# A minibinder against ureidoglycolate lyase

A proline, preceded by two glycines in a loop rich in acidic residues, marks this site on ureidoglycolate lyase from Pseudomonadota. The binder is a helical protein of 82 residues.

Target sequence: MTRTIKAEPLTPEALAPWGQVLTSNGGPAQRDEYATSTDNLRGHAKLNVTFMRVADRAPRIKAIERHPHSMQLFVPMNGVRYLAVVCPALPDGGPDIANIRAFVAHGGQAVNYDAGVWHGPLCVLDKPGDFTMIRHDDGGPEDTELVMVDETIEVELPE

Starting binder: MSEERLRRARRILYLFMMEKLEIALDTDDPEEFRRRLRELLEKYKGDFKEYPEEIEEVFRRHPRVQEELRDVHEFIRREIRR

Folding the sequences together gives this model.
Amino acid sequence: MTRTIKAEPLTPEALAPWGQVLTSNGGPAQRDEYATSTDNLRGHAKLNVTFMRVADRAPRIKAIERHPHSMQLFVPMNGVRYLAVVCPALPDGGPDIANIRAFVAHGGQAVNYDAGVWHGPLCVLDKPGDFTMIRHDDGGPEDTELVMVDETIEVELPE
Amino acid sequence: MSEERLRRARRILYLFMMEKLEIALDTDDPEEFRRRLRELLEKYKGDFKEYPEEIEEVFRRHPRVQEELRDVHEFIRREIRR
Repeated sequence: MTRTIKAEPLTPEALAPWGQVLTSNGGPAQRDEYATSTDNLRGHAKLNVTFMRVADRAPRIKAIERHPHSMQLFVPMNGVRYLAVVCPALPDGGPDIANIRAFVAHGGQAVNYDAGVWHGPLCVLDKPGDFTMIRHDDGGPEDTELVMVDETIEVELPE
Repeated sequence: MSEERLRRARRILYLFMMEKLEIALDTDDPEEFRRRLRELLEKYKGDFKEYPEEIEEVFRRHPRVQEELRDVHEFIRREIRR
């Protein structure tokens, strides 16, 4: 089964149920603090700072994941566009795949996901992307809940 | 069971999980996915042989991880702990 959803521009207001957008205000100077949005719900997990180089790929959604015990911040380093993919939780806590949303981020926007929200892996557009990824992590597989999407979801980019 | 060995087993499973996800993201063909998954399991066979009891303990503590990595669990049973 194949379906198409339309991506929306990434804005702080649109992402608010899932996290924060770190973005320029367009002025000559800015200092915004996100200390209260860097949840580490297990306390013993270490701050992990990871460099990622992610190949660009067709805008499709094939997986959704969450980190129940930590925020996850993605900071683009080389100006690439990417998709921030999110979805609500069902009443039982599982991902509401029928209501997946996708946002096109320009390379000046970073995304910080709250602990426990369903989000997709980065889908980088146009060219390979360089990112700093930050989350609290103790190295194990239990900190990532991963669900493969068993339908093909194509994402139509805005003009 | 030593904490260090358990930490290593957890790390092995996490790295496997991430590589498996990359394969899924890179291919649309189910047959190609299965082929690459078999190759990945063989790549990790040495690590699985080194920590079989610790991997089983991770699965016992985290049934969701066992379900997500059923391929690893079955591979260990079939190829290592027969």

All structures and effects on binding described here come from computational prediction, not from experiment.

The binder's first helix runs from the target's Pro141 loop across a nonpolar patch formed by target Pro121, Leu146 and Met148. The binder loop that follows meets target Arg60 and Lys62, while helix 4 lies beside target residues 141 to 146. Each step changes the incumbent, meaning the best binder so far.

Step 1. Helix 1 takes proline in place of Arg11, which grazes target Gly139, and valine in place of Tyr14, which hydrogen-bonds to target Arg135 and rests on Gly140 and Pro141. For this variant, we'd expect binding to be far weaker than the incumbent's. The binder cannot be placed reliably on the target. Proline may disrupt the helix and valine lacks tyrosine's reach, but their effects are not separated.

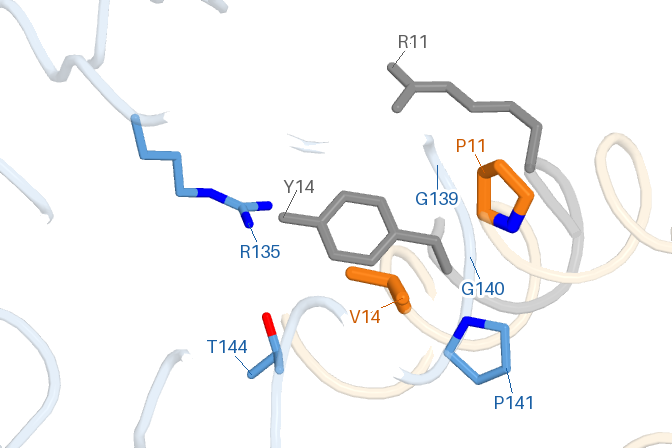
Proline in place of Arg11 and valine in place of Tyr14, with old side chains gray, new ones orange, and target residues including Arg135 and Pro141 blue. Each close-up shows one of several predicted models, with close polar atoms joined by dashes; some don't hold up in repeat predictions, and the text doesn't count them.

Step 2. Methionine goes in place of Tyr14, the partner of target Arg135, Gly140 and Pro141. The predicted verdict on binding is strongly unfavorable. Methionine still covers Gly140 and Pro141, but the bond to Arg135 disappears, as does one from binder Arg64 to the target's Glu142 backbone. Nonpolar contact alone seems a poor substitute for the ring and its hydroxyl.

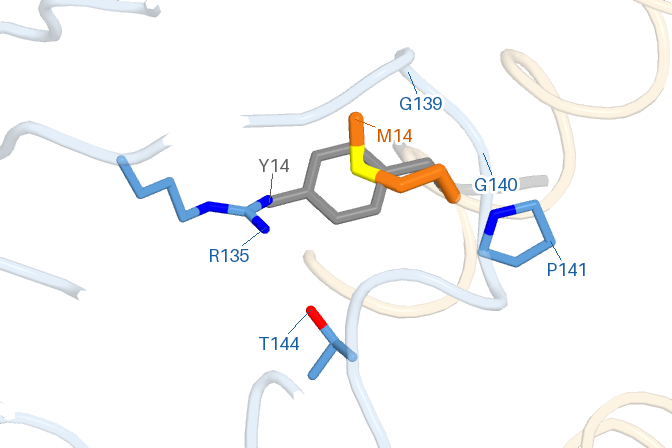
Methionine in place of Tyr14, beside target Arg135, Gly140 and Pro141.

Step 3. Helix 4 takes lysine in place of Arg64, which hydrogen-bonds to the target backbone at Glu142 and Thr144 and lies against Glu145. With this change in the binder, predicted affinity holds, and the incumbent stays. Lysine forms a salt bridge with target Glu145, perhaps offsetting the lost bonds and its closeness to the target's positive Arg66.

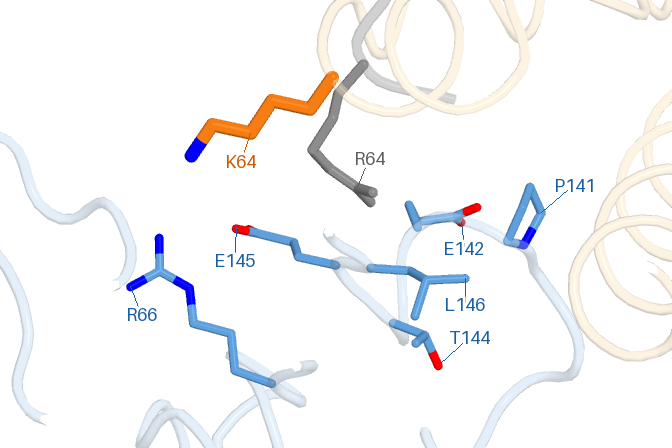
Lysine in place of Arg64, near target Arg66, Glu142, Thr144 and Glu145.

Step 4. Lysine goes in place of Met17, which touches target Pro141 from helix 1, and asparagine in place of His62, a loop residue against target Glu142. We'd expect stronger binding than the incumbent's, and both changes are carried forward. Lys17 hydrogen-bonds to the target backbone at Pro141 and Thr144 and leans on Leu146. Asn62 only brushes target Glu142, and binder Arg64 loses its bond there. Lysine's amine suits exposed backbone carbonyls and may explain the gain, though neither change is tested alone.

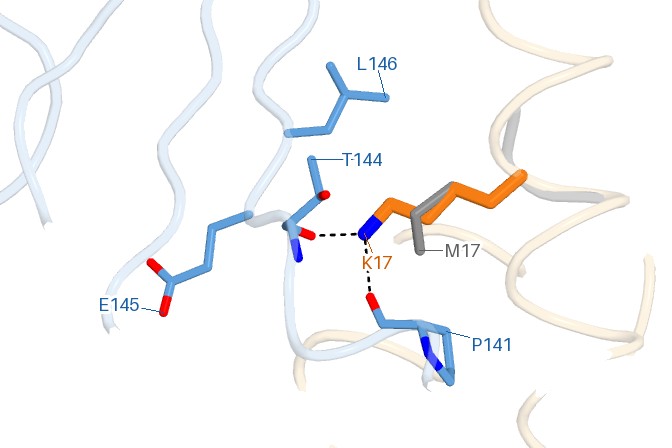
Lysine in place of Met17, with target Pro141, Thr144 and Leu146.

Step 5. Helix 1 takes glutamine in place of Arg7, which has no lasting contact with the target. The computed verdict on binding is favorable, and this variant becomes the incumbent. Gln7 lightly touches target Asp138, and binder Asn62 settles against target Glu142. These small shifts do not clearly explain the gain.

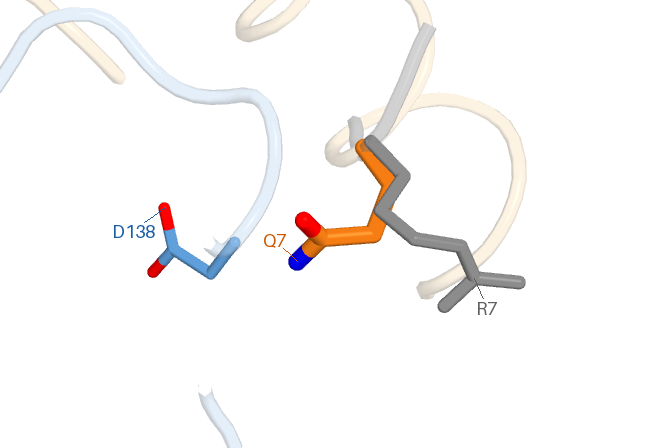
Glutamine in place of Arg7, near target Asp138.

Step 6. Helix 4 takes glutamine in place of Glu68, which hydrogen-bonds to the backbone of target Leu146. When this change goes in, modelled affinity falls. Gln68 merely skims target Thr144, Glu145 and Leu146, although binder Arg10 gains a bond to the target's Asp138 backbone and binder Arg11 a salt bridge to target Asp137. The carboxylate is probably the better partner for a backbone amide.

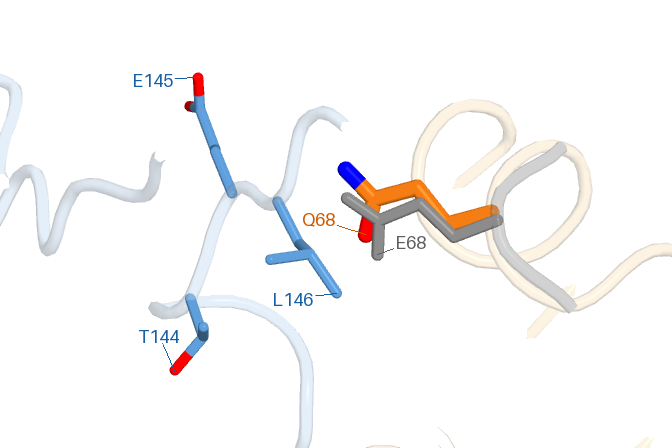
Glutamine in place of Glu68, beside target Thr144, Glu145 and Leu146.

Step 7. Lysine goes in place of Arg8 and valine in place of Lys20, two helix 1 residues without steady target partners. For this pair, we'd expect weaker binding than the incumbent's. Lys8 stays clear of the target, while Val20 grazes target Met148 and binder Ala24 moves against it. The contacts do not explain the loss, but valine's poor fit to helices might.

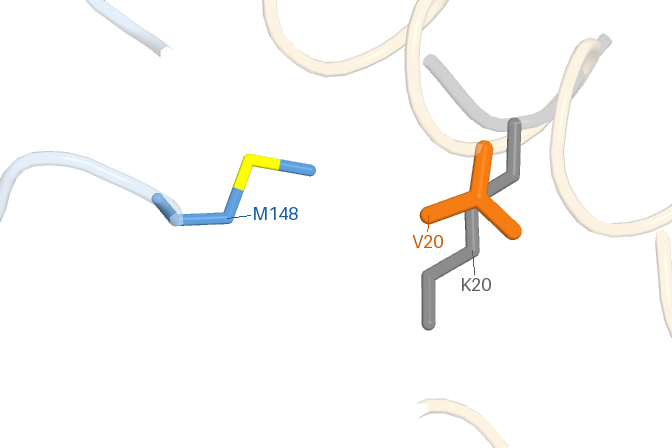
Valine in place of Lys20, near target Met148.

Step 8. The loop after helix 1 takes glutamate in place of Asp28, which forms salt bridges with target Arg60 and Lys62. The predicted verdict on binding is neutral, so Asp28 stays. Glutamate keeps both bridges, suggesting that charge matters more here than exact length.

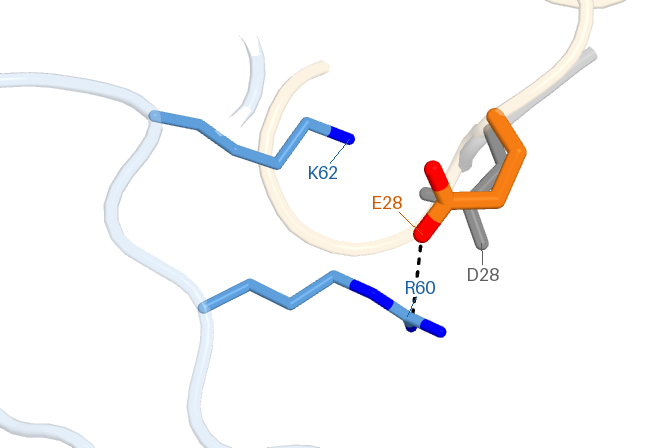
Glutamate in place of Asp28, with target Arg60 and Lys62.

Step 9. Glutamate in place of Asp28, the partner of target Arg60 and Lys62, is combined with lysine in place of Arg64, which now lies against target Glu145 and forms a salt bridge with it. With both in the binder, computed affinity falls. All these bridges survive, but Lys64 loses the packing against Glu145 and sits near target Arg66. Since the glutamate alone is neutral, the lysine is the likelier cause.

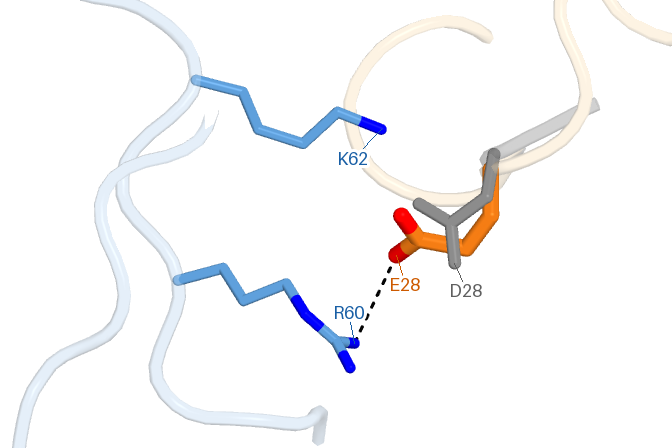
Glutamate in place of Asp28, facing target Arg60 and Lys62.

Step 10. Lysine in place of Arg64, the partner of target Glu145, is now the only change. We'd expect binding to be far weaker than the incumbent's. Lysine again keeps the salt bridge, loses the packing and approaches target Arg66. That like charge is also close in step 3, where the outcome is neutral, so repulsion cannot be the whole reason. Arginine's broad end group may matter more after the changes of steps 4 and 5.

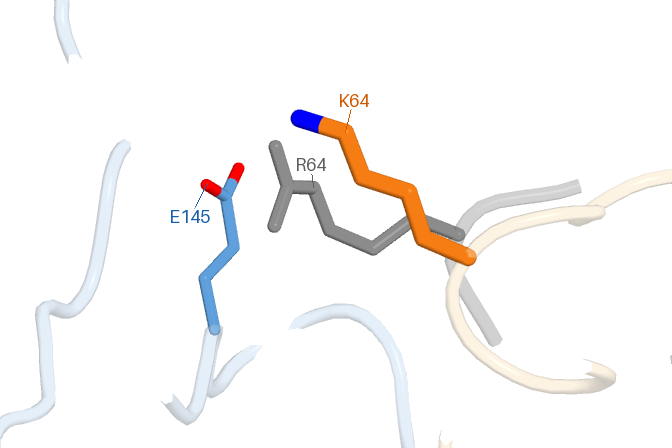
Lysine in place of Arg64, beside target Glu145.

Step 11. Valine goes in place of Lys20, which makes no persistent target contact. Looking at this change alone, the modelled verdict on binding is unfavorable. Binder Val20 and Ala24 approach target Met148 as in step 7, so the valine could account for that result too. Its branched side chain may cost the helix more than the contact returns.

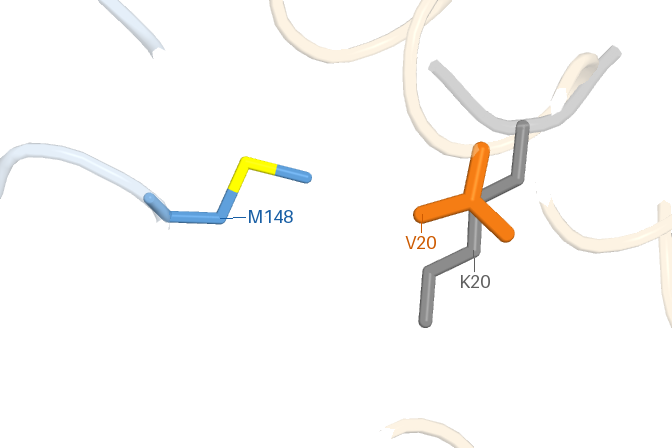
Valine in place of Lys20, with target Met148.

Step 12. Glutamate goes in place of Asp28, which pairs with target Arg60 and Lys62, and glutamine in place of Glu68, which bonds to the target's Leu146 backbone. When both go in, predicted affinity drops. Glu28 bridges only to Arg60, and Gln68 loses the backbone bond. Steps 6 and 8 point to the glutamine as the main cost.

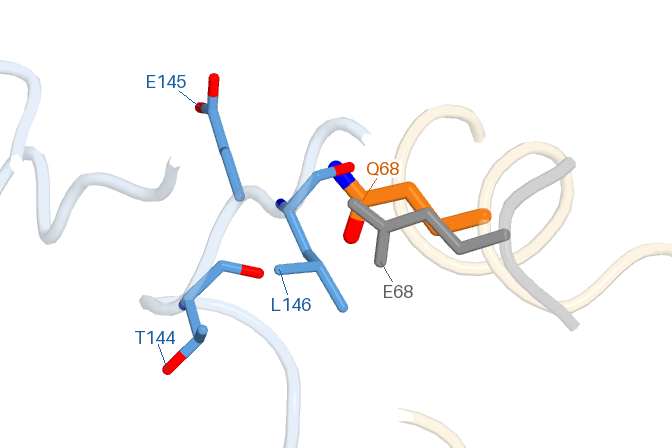
Glutamine in place of Glu68, near target Thr144, Glu145 and Leu146.

Step 13. Helix 1 takes asparagine in place of Leu15, which has no regular contact with the target. For this variant, we'd expect weaker binding. Asparagine makes no such contact either, so the cause is probably within the binder, where a small polar residue could loosen the helix or its packing.

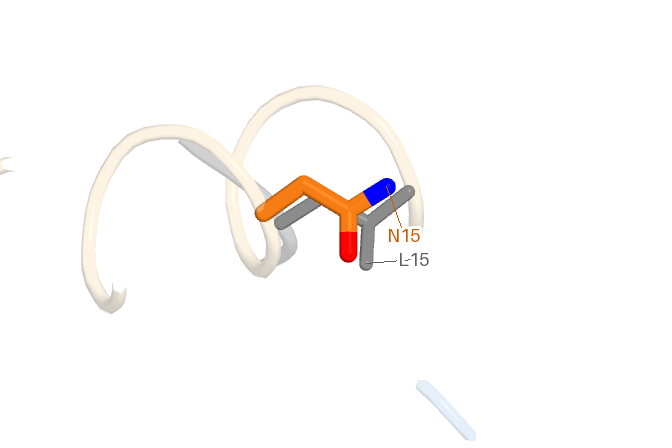
Asparagine in place of Leu15, with no target residue close enough to draw.

Step 14. Helix 2 takes alanine in place of Gly46, which lies away from the target. The computed verdict on binding is neutral, and the incumbent stays. Alanine is also out of reach of the target, and any help it gives the helix does not show.

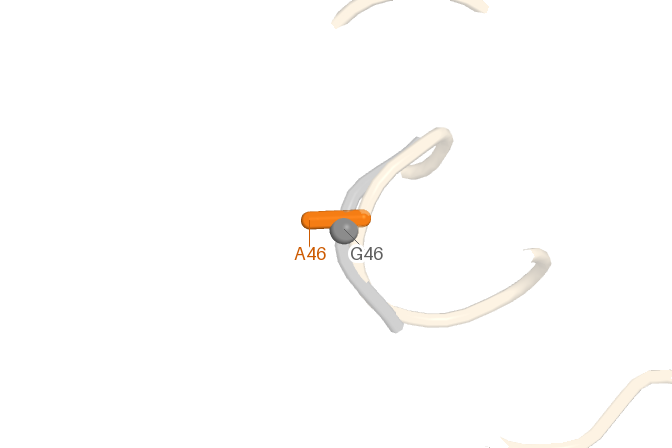
Alanine in place of Gly46, with no target residue nearby.

Step 15. Histidine goes in place of Arg10, which forms salt bridges from helix 1 to target Asp138 and Glu142 and rests on Gly140. Methionine goes in place of Thr27, a loop residue whose backbone bonds to target Lys62. With these changes, modelled affinity falls sharply. Met27 keeps its backbone bond, but His10 lies on target Gly139 to Pro141 with neither bridge. Binder Tyr14 slips off target Gly140 and Pro141, and binder Lys17 loses its bond to that proline. Losing the long, positive arginine is the likely cause, though it is not tested alone.

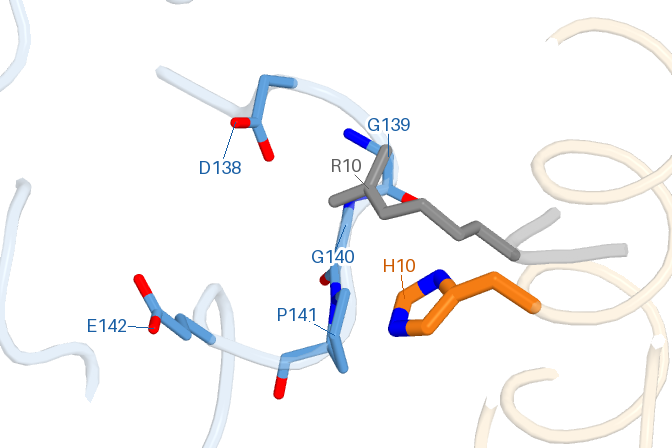
Histidine in place of Arg10, along the target loop from Asp138 to Glu142.

Step 16. Valine in place of Lys20, which has no steady target partner, joins lysine in place of Arg64, the partner of target Glu145. We'd expect much weaker binding than the incumbent's. Val20 brushes target Met148, while Lys64 sits near target Arg66 with no bridge to Glu145. Each change is also unfavorable alone on this incumbent, so both may contribute.

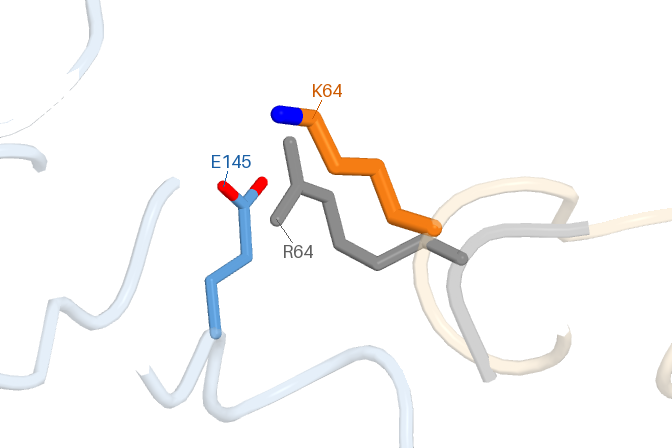
Lysine in place of Arg64, near target Glu145.

Step 17. Helix 4 takes lysine in place of Arg64 and glutamine in place of Glu68, which hold target Glu145 and the Leu146 backbone respectively. The predicted verdict on binding is unfavorable. Gln68 keeps the backbone bond this time, but Lys64 has no lasting target contact, which probably loosens this edge of the interface. The contacts leave unclear why the loss is smaller than with lysine alone.

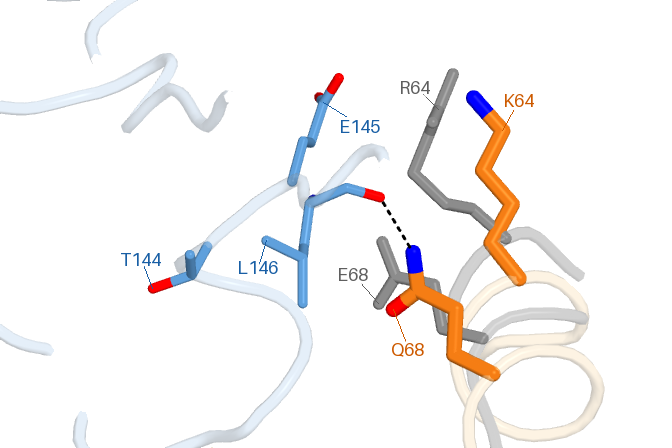
Lysine in place of Arg64 and glutamine in place of Glu68, beside target Thr144, Glu145 and Leu146.

Step 18. Tyrosine goes in place of Leu25, which sits against target Arg57 and Pro121 from helix 1, and threonine in place of Asp28, the partner of target Arg60 and Lys62. When both go in, computed affinity falls steeply. Tyrosine keeps leucine's contacts and adds packing and backbone hydrogen bonds at target Lys62 and Ala63, but threonine loses both salt bridges. The missing charge may outweigh the new contacts, or the larger ring may itself fit poorly.

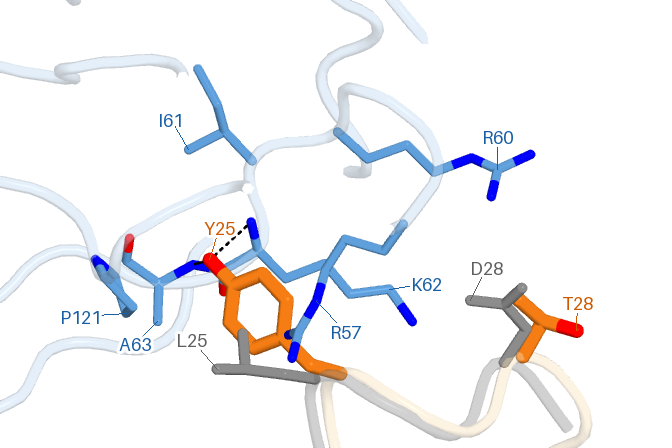
Tyrosine in place of Leu25 and threonine in place of Asp28, among target Arg57, Arg60, Lys62, Ala63 and Pro121.

The best design overall is the incumbent from step 5, with glutamine in place of Arg7, lysine in place of Met17 and asparagine in place of His62. It is predicted to bind far better than the starting binder, and its interface is modelled with confidence.

Final binder: MSEERLQRARRILYLFKMEKLEIALDTDDPEEFRRRLRELLEKYKGDFKEYPEEIEEVFRRNPRVQEELRDVHEFIRREIRR

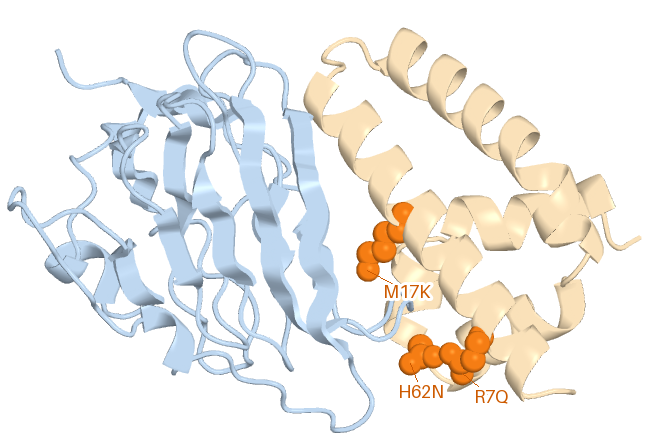
The whole final complex, with the target pale blue, the binder pale orange, and the side chains of binder Gln7, Lys17 and Asn62 as orange spheres.

The predictions favor a binder that surrounds the target's Pro141 loop with long side chains bearing polar tips: arginine at 10 for target Asp138 and Glu142, tyrosine at 14 for target Arg135 and the loop's surface, and lysine at 17 for the target's backbone carbonyls. That lysine is favored together with asparagine at 62, and glutamine at 7 adds a further gain. Binder Leu21 and Leu25 cover the patch around target Pro121, and either acidic residue at binder position 28 meets target Arg60 and Lys62. On helix 4, the predictions prefer arginine at 64 for target Glu145 and glutamate at 68 for the target's Leu146 backbone.

They disfavor methionine at 14, glutamine at 68 and, in the improved binder, lysine at 64, as well as the paired changes that remove the charge at 10 or 28. Residues ill suited to a helix also appear best kept out of helix 1, even at positions such as 15 and 20 that have little or no contact with the target.